Researcher: An arginine on a helix of the target, hydrogen-bonded to the backbone of the binder's CDR3 loop, marks this site. The target is a DUF465 domain-containing protein from Burkholderiaceae, and the binder is a nanobody.

Target sequence: MQHAYDADTVAIQSQIARLQDEHHDLDCLVNRVAGVPGMSDLELQRLKKRKLKVKDTITLLQLQLGPDTNH

Starting nanobody: EVQLVESGGGLVQAGGSLRLFCAASGFTFSDYFMSWLRQAPGKRREWVALIARSGITAYADSVKDRFTISRDNAKNTVSLQMNSLKPEDTAIYFCARLRPGGTRNVSEAVAYWGQGTQVTVSS

A model of the two together, with the target as the first chain:
């Protein structure tokens, strides 16, 4: 049995990797627009909320991998 | 050599639409955040739109819901679709590549920009 390398596990790991990259982009984007003239707090708040949602999704996907794959 | 070449500018009536293009070369395009800036006569250069590597966007309040930035990493291009144009949108528009790293705001992060393309919106 290839527990850590099942097709479903690889798909979840690939999704996590893409979301981690998106989270990094969102972190950079928040810094890029913070304090810029012509940028409302609403747009900054929108980006921060999306960043949090992406982080929460990563956490949920990591839980789907189960404790046997985390150590 | 980094090159950014803007095109698609012109004269358009208020309420009209225009699409700008930026052809990029000399760097690994997919690794960089890209931006559009503009400068009207007698005014400071201002940020218009920003697009991350993944395609996530941000817009200045003055253009939000009227302008759409997009990128094509296969063709190394950035586009700006401008709808519902107003005389206040009259400016030279610049395509810009931002510095790597995310600690500086967009005004400080611009490292390279093109020669610009003129957009003129008549009333």
């Amino acid at each position: 049995m290839q527990h850590a390398y099942d097709a479903d596990t690889v798909a979840i790991q690939s999704q996590i990797a893409r979301l981690q990259d998106e989270h990094h982009d969102l972190d950079c984007l928040v810094n890029r627009v913070a304090g810029v003239p012509g940028m409302s707090d609403l747009e900054l708040q929108r980006l921060k909320k999306r960043k949090l949602k992406v982080k929460d999704t990563i956490t949920l996907l990591q839980l789907q991998l189960g404790p046997d794959t985390n150590h | 050599e980094v090159q950014l070449v803007e095109s698609g500018g012109g004269l358009v009536q208020a309420g009209g639409s225009l699409r700008l293009f930026c052809a990029a070369s000399g760097f690994t395009f997919s690794d960089y955040f890209m931006s559009w800036l503009r400068q009207a006569p007698g005014k400071r250069r201002e940020w218009v739109a920003l697009i991350a590597r993944s395609g996530i966007t941000a817009y200045a309040d003055s253009v939000k819901d009227r302008f759409t930035i997009s990128r094509d990493n296969a063709k190394n291009t950035v586009s700006l679709q401008m709808n519902s144009l107003k005389p206040e949108d009259t400016a030279i528009y610049f395509c810009a590549r931002l510095r790597p790293g995310g600690t500086r705001n967009v005004s400080e992060a611009v490292a390279y920009w093109g020669q610009g393309t003129q957009v003129t919106v008549s009333s």

Modeller: That is target Arg32, numbering each chain sequentially rather than by an antibody scheme. Every structure and binding outcome here is computed, with nothing measured. Each variant is made from the best design so far, the reference, and compared with it.

Researcher: Does Gly101→Ala in CDR3 outperform the starting design?

Modeller: No, they are predicted to bind alike. The backbone hydrogen bonds from binder positions 101 and 104 to target Arg32 disappear, as does binder Ala109's packing against it. The contacts don't explain why this costs so little.

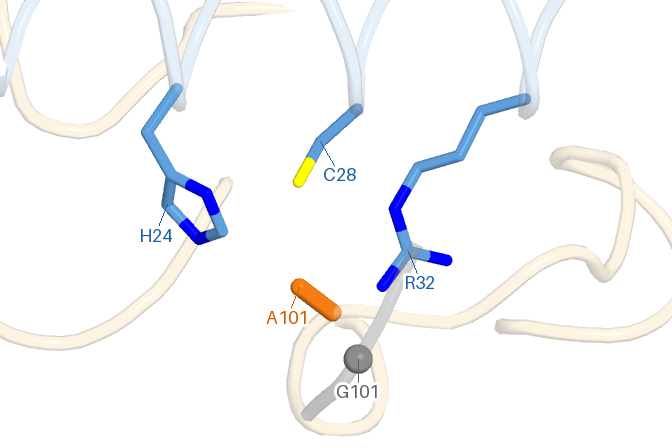
Gly101→Ala near target His24, Cys28 and Arg32, with the old residue gray, the new one orange and the target's residues blue. These views use one predicted model apiece and draw its polar contacts as dashes; the description keeps to bonds found in a majority of the models.

Researcher: Does Thr103→Val, also in CDR3, give the target a stronger partner?

Modeller: No, a weaker one in the prediction. Threonine only grazes target Asn31, and the variant has no reliable placement. Valine is similar in size, so the missing hydroxyl may matter.

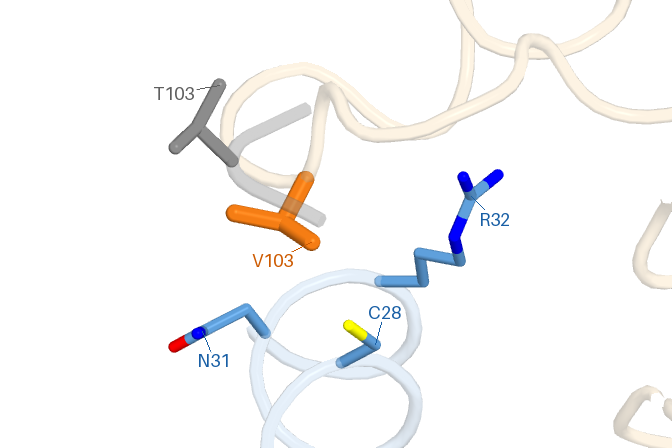
Thr103→Val near target Cys28, Asn31 and Arg32.

Researcher: Ser54→Thr in CDR2: stronger or weaker?

Modeller: Stronger, as modelled. Threonine keeps serine's backbone and side-chain hydrogen bonds to target Asp25 and adds packing against Asp21, Glu22 and Asp25. Its extra methyl probably fills space while the hydroxyl still serves the carboxylate. This becomes the reference.

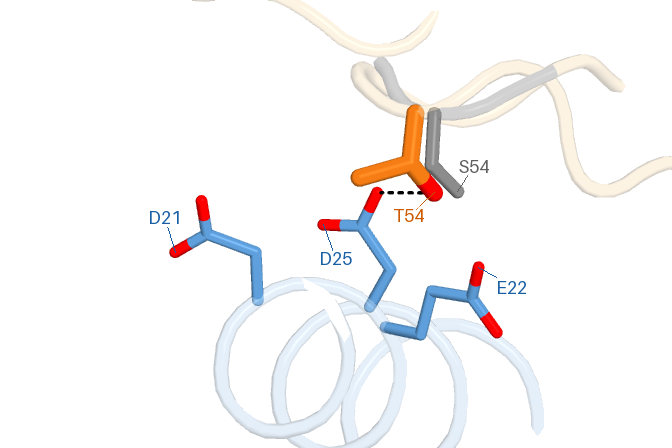
Ser54→Thr beside target Asp21, Glu22 and Asp25.

Researcher: Does Phe33→Val in CDR1, with Arg99→Tyr in CDR3, outperform that reference?

Modeller: No, it is predicted to underperform badly. Phe33 lies against target Asp25, Cys28 and Leu29, and Arg99's backbone bonds to target Arg32. The variant finds no convincing pose. Losing the ring is a plausible cause, but the swaps aren't separated.

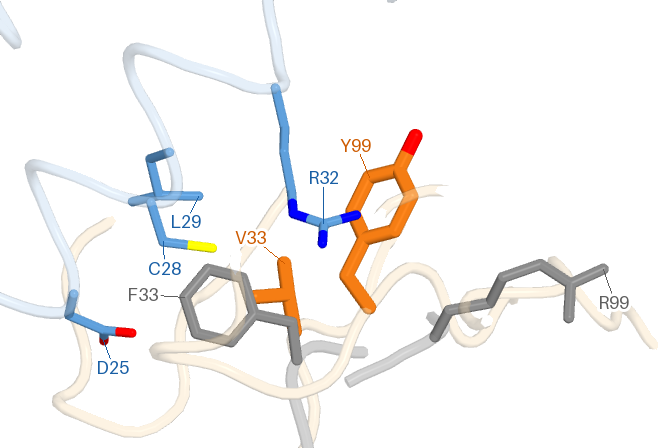
Phe33→Val and Arg99→Tyr with target Asp25, Cys28, Leu29 and Arg32.

Researcher: Does Arg99→Asp alone make a stronger partner?

Modeller: No, an equivalent one by prediction, so arginine stays. The bond to target Arg32 survives the charge reversal, which suggests this position works mainly through its backbone.

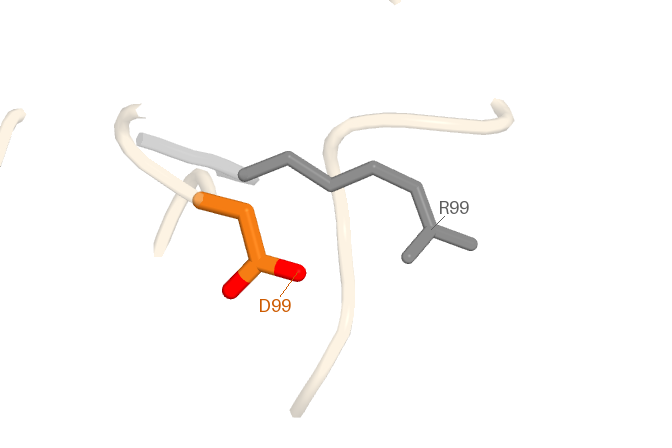
Arg99→Asp, with no target residue near enough to draw.

Researcher: Which word fits Arg53→Leu in CDR2, stronger or weaker?

Modeller: Neither; computed binding is about equal, and the reference stands. Leucine gives up the salt bridge to target Asp25 but keeps the backbone bond and packing there, while binder Leu98 gains contact with target Arg32. The charge appears dispensable.

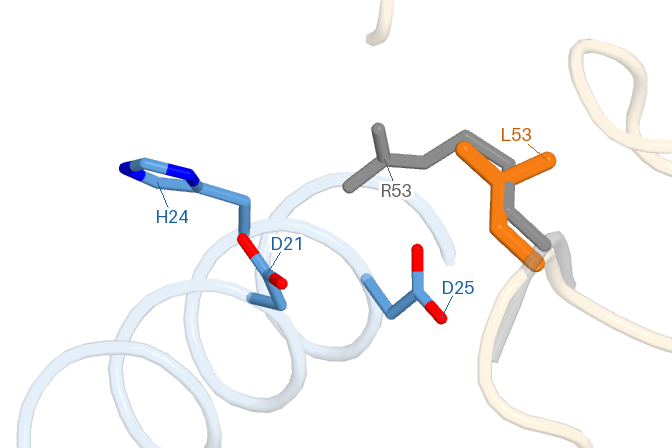
Arg53→Leu beside target Asp21, His24 and Asp25.

Researcher: Does Phe33→Asn outperform the reference?

Modeller: No, predicted binding is far weaker, with no dependable pose. A small polar amide presumably cannot replace the broad nonpolar ring covering target Asp25, Cys28 and Leu29.

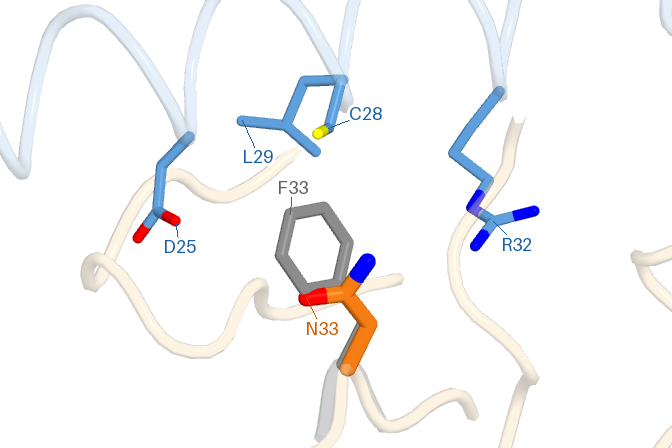
Phe33→Asn laid onto the reference's pose, with target Asp25, Cys28, Leu29 and Arg32.

Researcher: Would Phe33→Tyr give the target a stronger partner?

Modeller: No, a weaker one is expected. Tyrosine keeps the ring's contacts, reaches target Arg32 and hydrogen-bonds to the backbone and side chain of target Asp25. Those gains don't explain the decline; perhaps taking the hydroxyl out of water costs more than its bonds return.

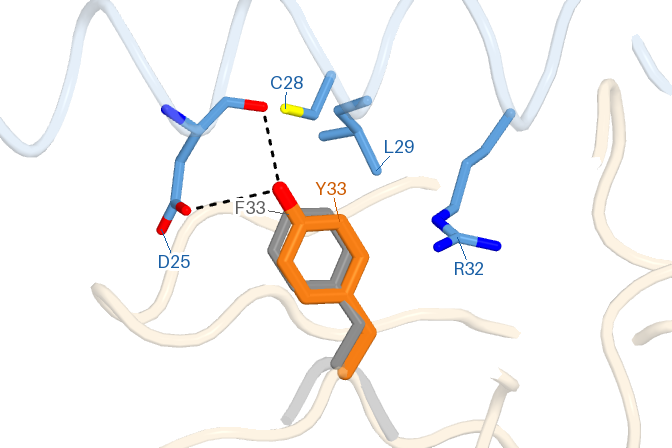
Phe33→Tyr against target Asp25, Cys28, Leu29 and Arg32.

Researcher: Ala52→Val in CDR2 with Gly101→Pro: stronger or weaker?

Modeller: Much weaker in the prediction. Ala52 sits against target Asp25 and Leu29, and Gly101's backbone bonds to target Arg32; the variant cannot be placed with confidence. Valine may crowd the helix, proline may distort the loop, or both.

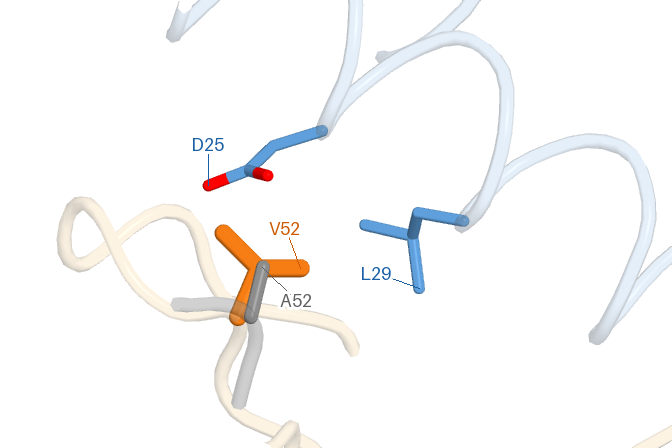
Ala52→Val beside target Asp25 and Leu29.

Researcher: Does Ile56→Glu in CDR2 outperform the reference?

Modeller: No, it falls far behind in modelled binding. Isoleucine nestles among target Glu22, Leu26, Leu29 and Arg50, whereas glutamate yields no trustworthy pose. A carboxylate probably sits poorly against leucines and near another acid.

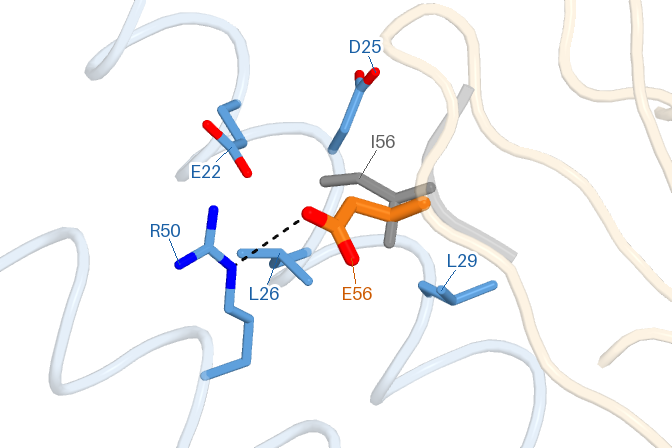
Ile56→Glu among target Glu22, Asp25, Leu26, Leu29 and Arg50.

Researcher: Does Ile56→Met make a stronger partner?

Modeller: No, a weaker one, as computed. Methionine keeps target Glu22, Leu26 and Arg50 but trades Leu29 for Asp25, and binder Ala52 also loses Leu29. Isoleucine's branched shape seems to matter beyond being nonpolar.

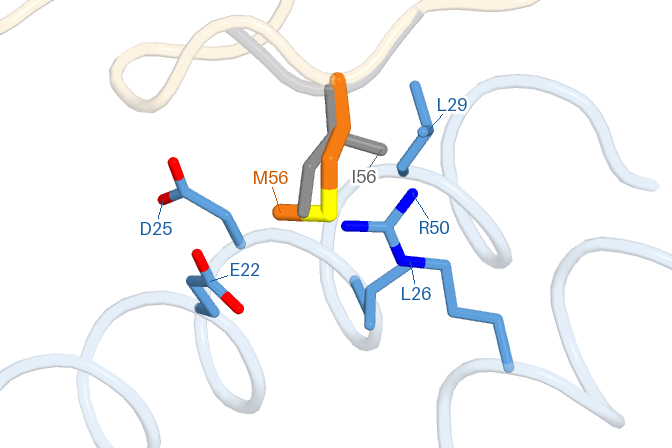
Ile56→Met among target Glu22, Asp25, Leu26, Leu29 and Arg50.

Researcher: Is Arg53→Ser stronger or weaker?

Modeller: Far weaker by prediction, with no settled pose. Leucine manages without the salt bridge, so serine's likely shortcoming is too little nonpolar bulk against target Asp25.

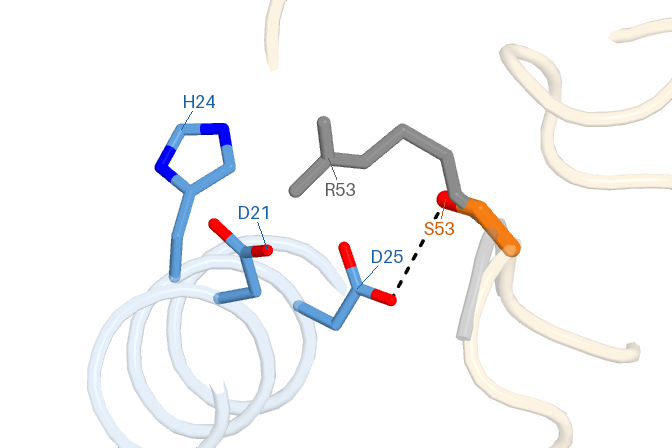
Arg53→Ser beside target Asp21, His24 and Asp25.

Researcher: Does Asn105→Thr in CDR3 outperform the reference?

Modeller: No, their predicted binding is alike, so asparagine stays. Contact with target Val36 gives way to glancing touches on Asn31, Arg32 and Ala34. Target Arg32 loses binder Arg104 and Ala109 but gains Leu98, which may compensate.

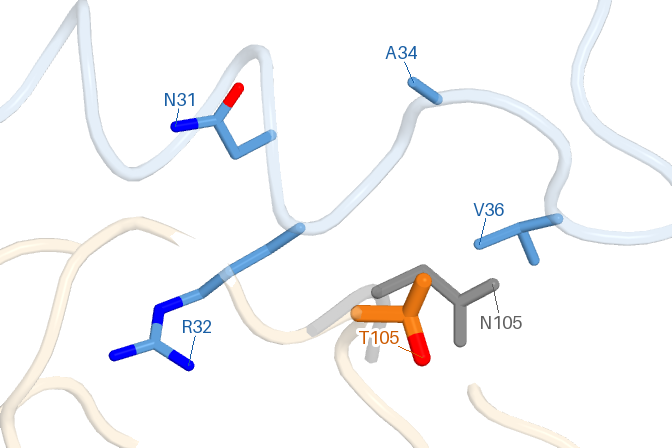
Asn105→Thr near target Asn31, Arg32, Ala34 and Val36.

Researcher: Does Arg104→Gly in CDR3 give the target a stronger partner?

Modeller: Yes, a stronger one in the model. Glycine keeps the backbone bond to target Arg32, and binder Thr103's backbone adds another. Flexibility may let the loop wrap Arg32 more closely, and shedding a positive charge may help, although binder Arg99's like charge now lies close to it. This becomes the reference.

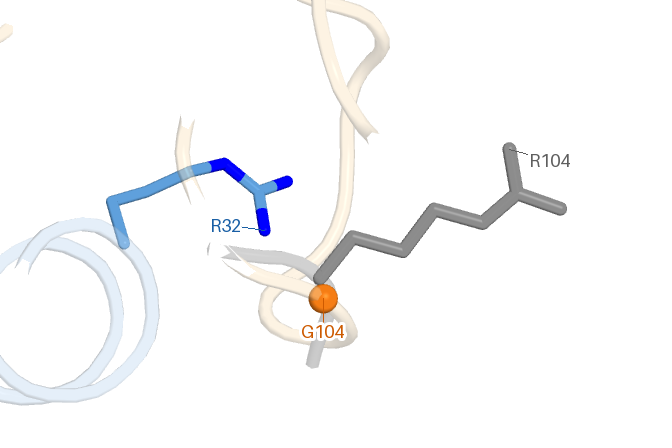
Arg104→Gly beside target Arg32.

Researcher: Tyr59→Phe in CDR2 with Ser107→Phe in CDR3: stronger or weaker?

Modeller: Stronger, as predicted, and both carry forward. Position 59 still brushes target Met39 but no longer Glu43. Position 107, previously without a steady contact, now skims target Val36 and Pro37. Binder Lys64 moves away from target Arg46, possibly easing repulsion, while binder Asp61 loses target Met39. These small shifts don't show which swap helps.

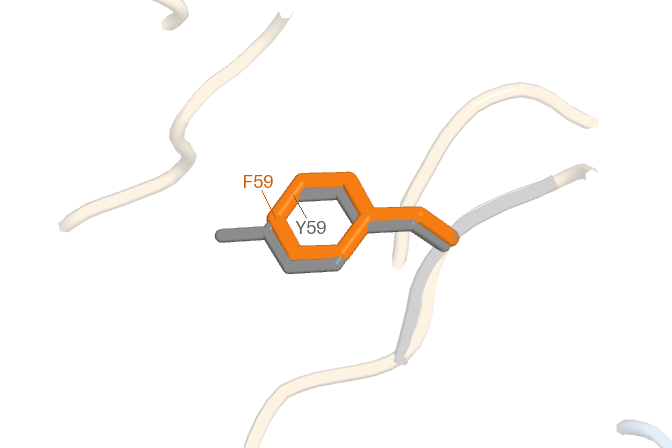
Tyr59→Phe, with no target residue near enough to draw.

Researcher: Does Leu50→Lys with Arg53→Ser, both in CDR2, outperform this reference?

Modeller: No, predicted binding drops sharply, and no credible pose emerges. Leu50 rests on target Leu29 and Arg32, an unpromising place for a positive charge. But Arg53→Ser is very costly alone, so lysine's share is unknown.

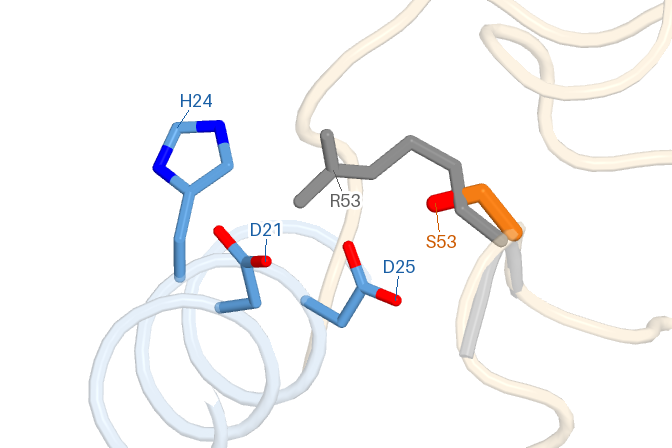
Arg53→Ser laid onto the reference's pose, with target Asp21, His24 and Asp25.

Researcher: Would Arg53→His make a stronger partner?

Modeller: No, a much weaker one is predicted. Histidine still touches target Asp25 and hydrogen-bonds to it and Asp21, but the backbone bond and salt bridge go, and binder Asp61 loses its packing against target Gly38. Arginine and leucine both keep that backbone bond, so their aliphatic chains may seat the loop better.

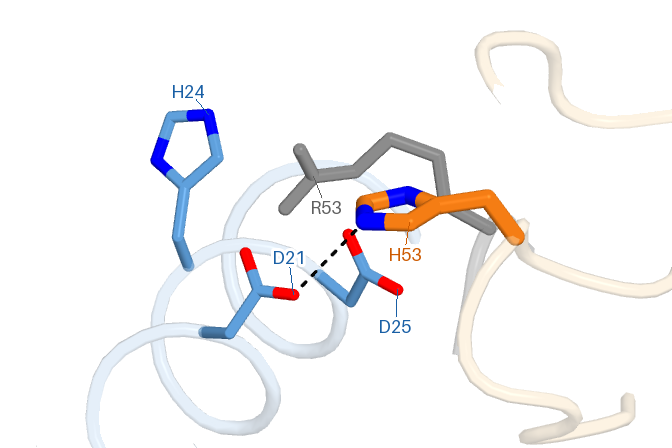
Arg53→His beside target Asp21, His24 and Asp25.

Researcher: Gly101→Ser with Val106→Trp in CDR3: stronger or weaker?

Modeller: Far weaker, as modelled. Ser101 keeps its backbone bond to target Arg32. Position 106 loses its backbone-to-backbone bond with Arg32 and its packing on target Val36, only grazing both. Binder Trp47, Leu50 and Asp61 also lose packing, and although Phe59's backbone bonds to target Glu43, Lys64 again nears target Arg46. Tryptophan's bulk may shift the interface, but neither swap is isolated.

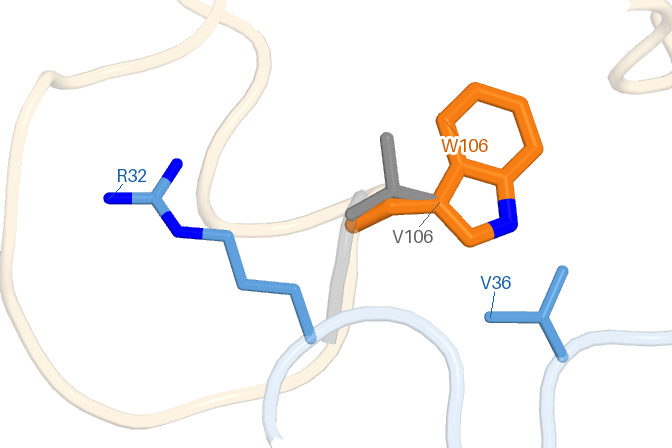
Val106→Trp beside target Arg32 and Val36.

Researcher: Which design comes out best overall?

Modeller: The one carrying Ser54→Thr, Tyr59→Phe, Arg104→Gly and Ser107→Phe. It is predicted to bind far better than the start, with a confidently modelled interface.

Final nanobody: EVQLVESGGGLVQAGGSLRLFCAASGFTFSDYFMSWLRQAPGKRREWVALIARTGITAFADSVKDRFTISRDNAKNTVSLQMNSLKPEDTAIYFCARLRPGGTGNVFEAVAYWGQGTQVTVSS

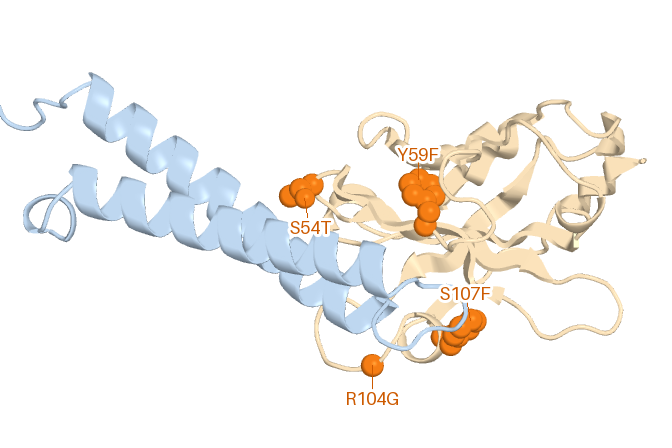
The final complex, with the target pale blue, the binder pale orange and side chains that differ from the start as orange spheres.

Researcher: What does this target want from a binder?

Modeller: The predictions favor closely fitting nonpolar side chains around target Leu29: phenylalanine at binder position 33 and branched isoleucine at 56, alongside Leu50 and small Ala52. At target Asp25, they favor threonine at 54 and arginine or leucine at 53.

Target Arg32 is held mostly by CDR3 backbone, with glycine preferred at 104 and Val106 also resting on target Val36. Framework Trp47 and Asp61 extend the interface along the target from Val33 to Ser40. The phenylalanines at 59 and 107 are supported only as a pair.

The predictions disfavor polar groups at 33, glutamate or methionine at 56, serine or histidine at 53, and valine at 103. Extra bulk at 52 or 106, proline at 101 and lysine at 50 are suspect, though only from paired swaps.